# Fitting a minibinder to a lysine-rich face of a phosphotransferase

Lysine and arginine pose a double problem for a binder: their tips are positively charged, but their stems are greasy. This site on phosphoenolpyruvate–glycerone phosphotransferase from Ruoffia scatters both around a patch of leucines, serines and glycines, so a partner has to balance charge against shape.

The target sequence: MELEVVLKWMELFNEKVQAEKVKLTELDTPIGDADHGNNMSRGMKAVMEGLETDQPETAADALKVVAKNLLSKVGGSAGPLYGSAILALAKGVQNEADLAESMNDGLESIKKRGKSTEGEKTMIDTWSPVVKALKEGTLTSKVIQDAVENTKDMKATKGRASYVGERSIGHIDPGAYSSGLLFEAFIEAGGIE

The starting 63-residue minibinder: SEEEALRELYNIFKVIIYWLRGEDGYVDEDDEENAEEILLELAELFGVDVDELRRRMEEYLNQ

Predicted structure:
Amino acid sequence: MELEVVLKWMELFNEKVQAEKVKLTELDTPIGDADHGNNMSRGMKAVMEGLETDQPETAADALKVVAKNLLSKVGGSAGPLYGSAILALAKGVQNEADLAESMNDGLESIKKRGKSTEGEKTMIDTWSPVVKALKEGTLTSKVIQDAVENTKDMKATKGRASYVGERSIGHIDPGAYSSGLLFEAFIEAGGIE
Amino acid sequence: SEEEALRELYNIFKVIIYWLRGEDGYVDEDDEENAEEILLELAELFGVDVDELRRRMEEYLNQ
């Protein structure tokens, strides 16, 4: 993965997060604490500022800057999850690993840190179908959109959403939605080309 | 510098713990371990002294 792709990816992801900040907060209101939009907006502003300040010269170094700013600025439980996933990707890129394998390591980091798996109504439910499609060479915007939509009918069993139980059903998971924005930006940046 | 990088990573760790503690006034021991492990992985990747970072983080957690 090239530096230019990582920089474009983060630029596009930031644009999507800022544009959909209100939507992310609306999704987080019925099953969370109504702060996911603000958290992601703050985190991505810090990422863009960090990339400009640090001026990384390699894709791996850029992803390290991204991970460190997500860890420090997103807040809540989303910060460690997003940050550790990008850190796993940075490690894969530095070691010249396969892209699908590196994204799978990101997914496995989220599972480990969140103590969760597929079907529990989390960002994993976007990442898992995306990683599968990357391995198969079949990733499209529709794969991403379907994964995000599929969280609507799941019952939350992890995180803050689990406290509302069956009331979580019928609402798209905000972490799955923001991960959808991440992977849409990835495709648009040329990440699978 | 290496000391500046070490201090930055230690400060990130403290910020993560601060956010986790502030939400409900309680931080799961597993969340503290997760934060520690993430920062040790970051230290390895940045070439920062892993043992010294571990020492600082554990000192902070024992306050």

All structures and binding effects here were predicted by computer, and none was measured. Each variant was built from and compared with the parent, meaning the best design up to that point. Mutations always refer to the binder.

## 1. W19E, E23M and D31E

In the binder's first helix, W19 lay against target R42 and G75. E23, and D31 in the second helix, had no lasting contacts. Together, these mutations were predicted to impair binding, and they were dropped.

E19 only grazed target G75 and G76, M23 brushed S77, and E31 found no partner. Lost tryptophan contact may have mattered, but the mutations cannot be separated here.

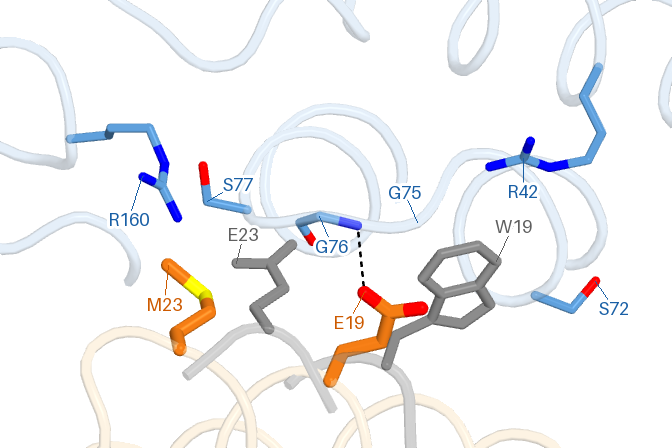
W19E and E23M near target R42, G75, G76 and S77, with old side chains in gray, new ones in orange and target residues in blue. In every panel, a dashed line is a polar contact in that particular model; only those that persist from model to model count as bonds in the text.

## 2. A35L

A35, in the second helix, did not engage the target. As a result of A35L, predicted affinity fell, and the parent stayed.

The leucine made no stable contact either, although binder L39 now reached target L71 and binder L42 reached K68. Extra bulk may have disturbed how the binder's helices fit together.

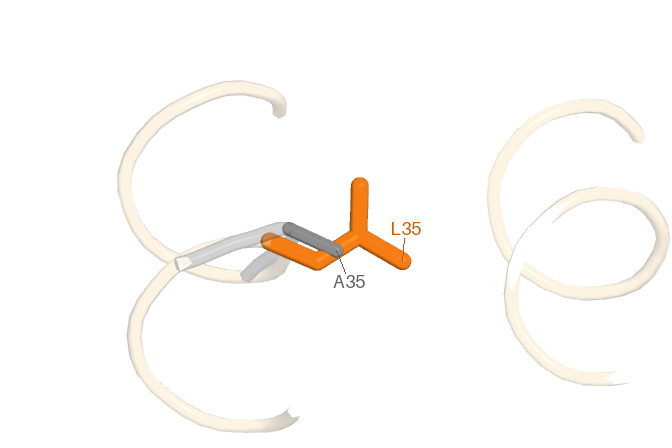
A35L, with no target residue close enough to draw.

## 3. E8R, E41R and L45G

Binder E8 and E41 formed salt bridges with target K68 and R113, respectively. L45 rested against target K64, L87 and K91, with a backbone hydrogen bond to K64. The combined change badly hurt predicted binding and was rejected.

The variant could not be placed reliably on the target. Plausibly, the arginines turned attraction into repulsion, while glycine removed a greasy side chain and weakened the helix.

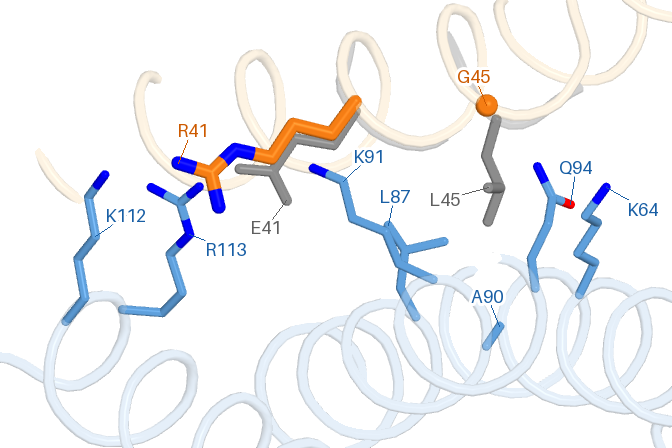
L45G and E41R laid onto the parent's pose, near target K64, L87, K91 and R113.

## 4. V15H, E23Q and D24E

Along the first helix, V15 touched target S72, E23 was unengaged, and D24 skimmed target R160. With these mutations present, the binder's hold was expected to loosen, so they were set aside.

H15 lost the S72 contact, Q23 gained nothing, and E24 still only skimmed R160. The larger, more polar histidine may have suited that spot less well than valine, though it was not tested alone.

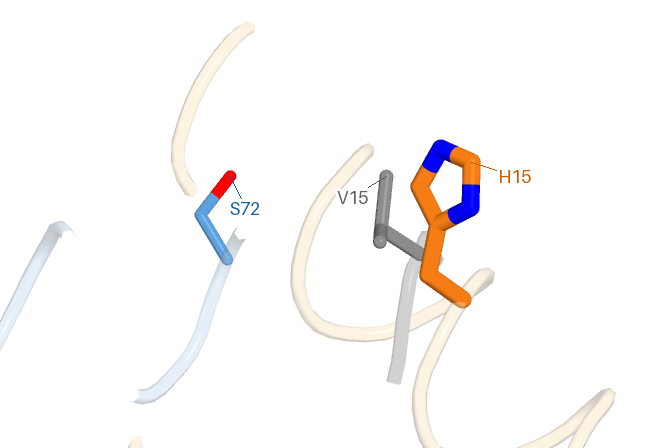
V15H beside target S72.

## 5. L53I

L53 sat in the third helix, off the interface. With L53I, computed binding deteriorated versus the parent, which was retained.

I53 also stayed off the target, but contacts shifted elsewhere. Binder W19 traded target G75 for S77 and P80, I16 lost target L71, and the salt bridge to target K115 passed from D30 to D31. Isoleucine's branched shape may have altered the binder's core.

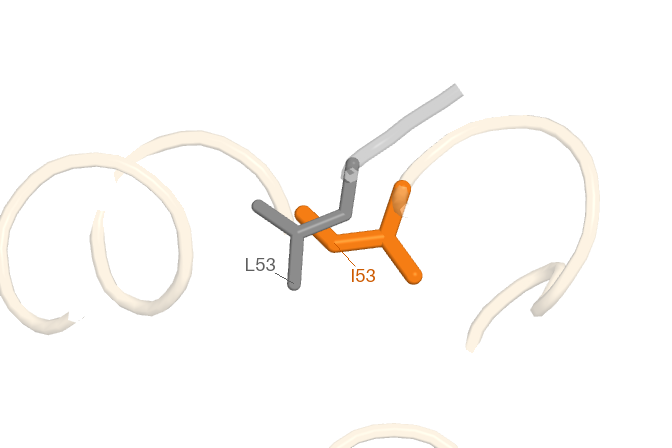
L53I, with no target residue within drawing range.

## 6. W19E, G22R and E41T

W19 contacted target R42 and G75, G22 had no partner, and E41 paired with target R113. This trio was predicted to improve binding, and the variant became the new parent.

E19 kept the G75 contact, R22 stayed free, and T41 settled against target L87. Binder D31 gained a salt bridge to target K115 and F46 reached K68, while I16, N34 and I38 each gave up an interaction. Threonine's methyl group may suit the leucine, and replacing glycine may have steadied the first helix. Since W19E also appeared in variant 1, its value remained unclear.

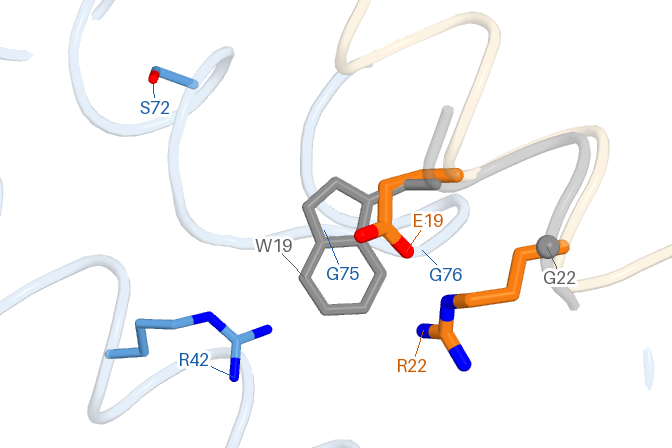
W19E and G22R near target R42, S72, G75 and G76.

## 7. E8V, E23D and L42H

E8 paired with target K68, and L42 nestled against K68 and L87. In this parent, E23 touched target G76 and formed a salt bridge and a backbone hydrogen bond with R160, but also sat near the like-charged target D33. These mutations cost a great deal of predicted affinity and were discarded.

No dependable bound arrangement emerged. Removing the charge at position 8 and putting polar histidine into a greasy contact were both plausible causes.

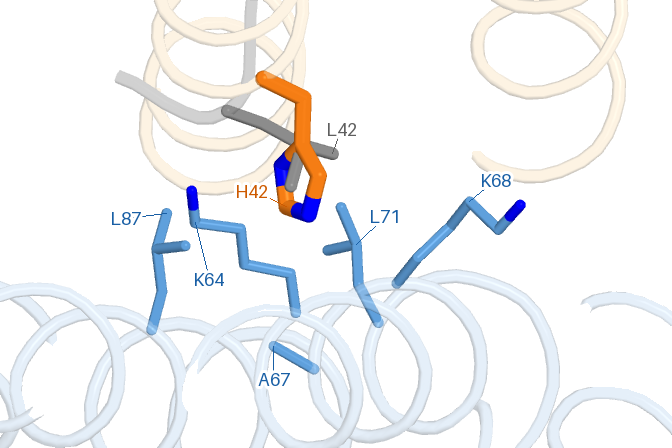
L42H among target K64, K68, L71 and L87.

## 8. A35L

A35 still made no contact in the updated parent. The A35L change hurt modelled binding here too, and was not kept.

L35 grazed target L71. Binder I16 and L39 also reached L71 and I38 reached P80, while E19 lost target G75 and E23 moved away from target D33. These shifts do not readily explain the decline.

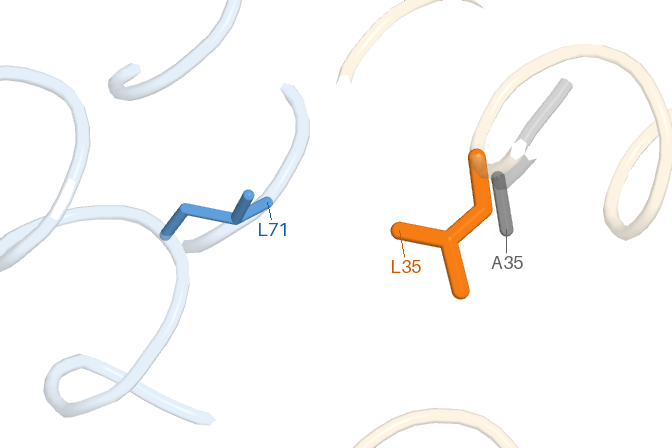
A35L beside target L71.

## 9. E23M and D24N

E23 lay by target G76, attracted to R160 but close to the acidic D33, while D24 had no steady partner. With both mutations in place, the binder's hold was predicted to tighten greatly, and they were carried forward.

M23 kept the G76 contact, N24 remained free, and binder E19 gained a hydrogen bond to the G76 backbone. Shedding negative charge near target D33 may have outweighed the lost salt bridge. However, variants 1 and 4 also neutralized position 23 and fared worse, so any benefit probably depended on the surrounding residues.

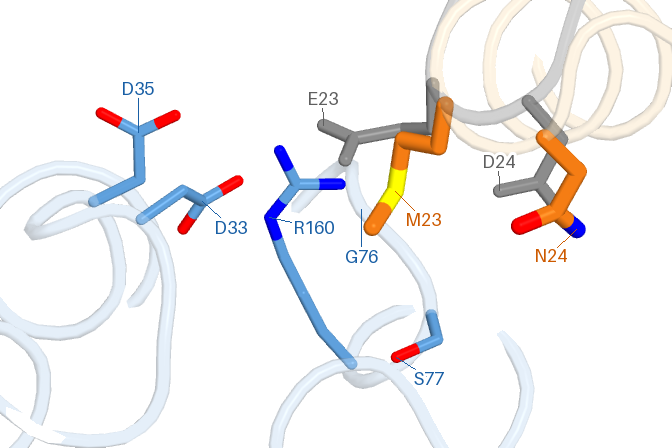
E23M and D24N near target D33, G76, S77 and R160.

## 10. V48A

V48 lay in the loop after the second helix, clear of the target. With V48A, predicted binding fell below the parent's, so valine stayed.

A48 made no contact either, leaving the result unexplained by the interface. The valine may help hold the binder's own fold together.

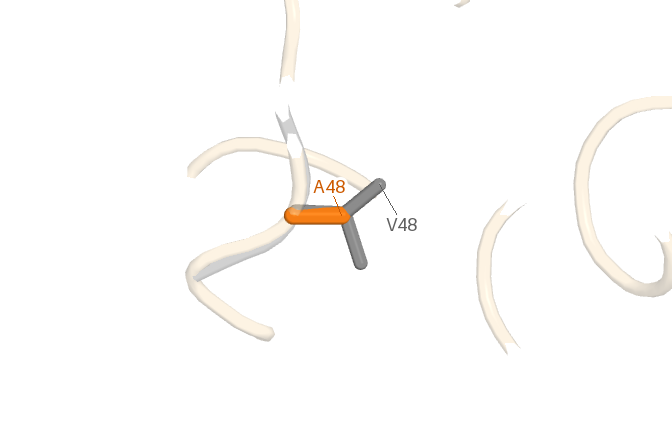
V48A, with no target residue near enough to show.

## 11. L9F

L9, in the first helix, only brushed target K68. L9F was predicted to improve binding, and it joined the parent.

F9 lay properly against K68, where its flat ring could plausibly cover the lysine's hydrocarbon stem. Binder I16 moved from target P80 to L71, and E19 gained contact with G76 and P80, while I12 lost L71 and M23 lost G76. Because the mutation came alone, the predicted gain could be assigned to it.

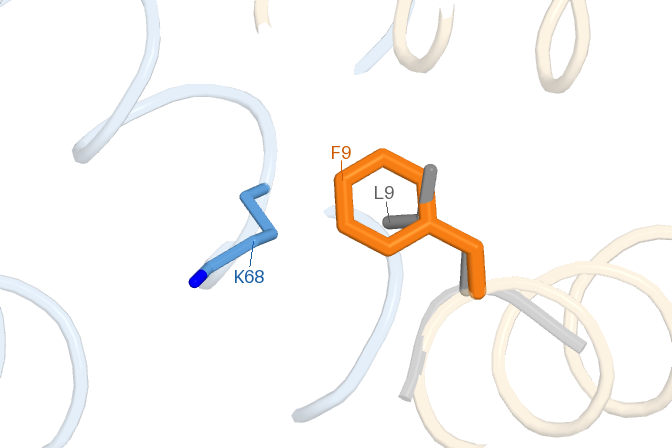
L9F next to target K68.

## 12. I12V, I16L and D30E

I12 touched target K68 and S72, I16 touched L71, and D30 grazed K115. As a result of these mutations, computed affinity declined, and the parent stood.

V12 swapped K68 for L71 while keeping S72, L16 added P80, and the longer E30 formed a salt bridge with K115. Those additions may not have compensated for reduced coverage of K68.

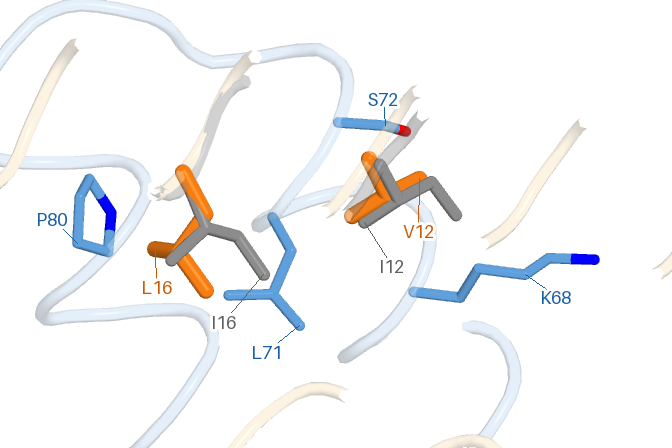
I12V and I16L near target K68, L71, S72 and P80.

## 13. E8V, D30Y and N34L

E8 formed its salt bridge with target K68, D30 brushed K115, and N34 lay along R113 and hydrogen-bonded to it. The change severely hurt predicted binding and was not adopted.

The binding position became uncertain. Each mutation replaced an acidic or polar group with a more hydrophobic one beside a positive charge, likely a poor match. Every variant that replaced E8 lost its reliable placement, though always with other mutations present.

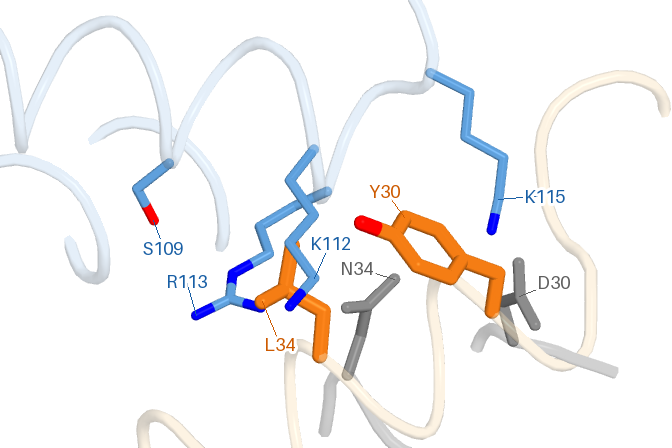
N34L and D30Y laid onto the parent's pose, near target K112, R113 and K115.

## 14. A35L

A35 remained out of contact in the parent carrying F9. With leucine there, the binder's hold was expected to loosen sharply, so alanine stayed.

L35 again only grazed target L71. Binder L20 lost target P80, and L45 lost its backbone hydrogen bond to K64. Across the different parents, the likeliest reading was that this position lacked room for leucine.

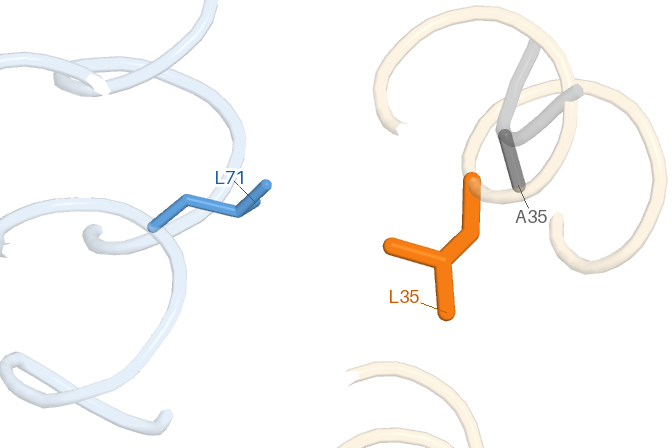
A35L near target L71.

## 15. R7E and F46R

R7 had no target partner, while F46, ending the second helix, lay against target K64, V65 and K68. Predicted binding deteriorated greatly versus the parent, and neither mutation was kept.

E7 stayed unengaged, and R46 gave up the ring's contacts while bringing positive charge close to K68. Binder E19 lost target G76 and P80, and L20 lost P80, although M23 regained G76. Repulsion and lost packing at position 46 seemed the likelier causes, but R7E could have contributed.

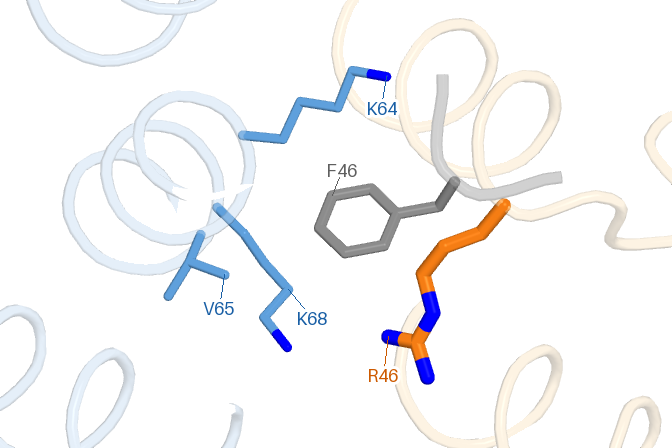
F46R beside target K64, V65 and K68.

## What the target wants from a binder

The best design was variant 11, carrying L9F, W19E, G22R, E23M, D24N and E41T. It was predicted to bind far better than the start, with a confidently modelled interface.

Its sequence: SEEEALREFYNIFKVIIYELRRMNGYVDEDDEENAEEILLTLAELFGVDVDELRRRMEEYLNQ

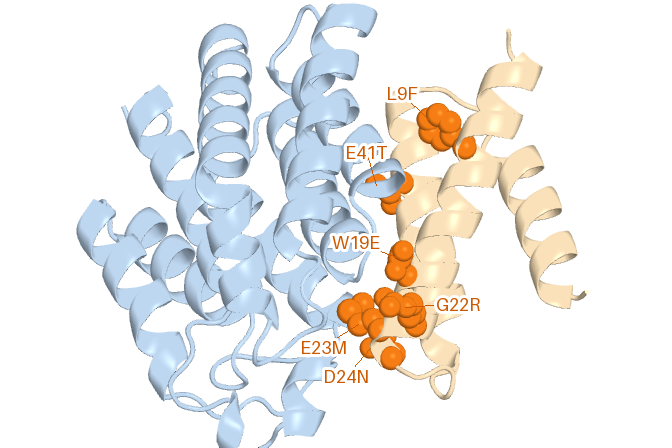
The final complex, with the target in pale blue, the binder in pale orange and side chains that differ from the start as orange spheres.

The predictions favor meeting both parts of target K68: an acid at binder position 8 for its charge, and hydrophobic F9, I12, L42 and F46 for its stem. Binder I16, I38, T41 and L45 extend that packing across target L71, L87, K64 and K91.

Around target K112, R113 and K115, the favored design offers acidic D28, D31 and E37 and hydrogen-bonding N34. Near the target's glycine loop, E19 bonds to the G76 backbone and L20 covers P80. In the final model, neutral M23 rests against target S77, L81 and G114, and N24 against K115. Many of these residues were never varied alone, so their individual roles remain inferences.

The predictions argue against positive charge at positions 8, 41 and 46, and against stripping the polar partners from the target's basic residues. They also favor leaving A35, V48 and L53 alone, since changes there lowered predicted binding even though those residues made no direct contact.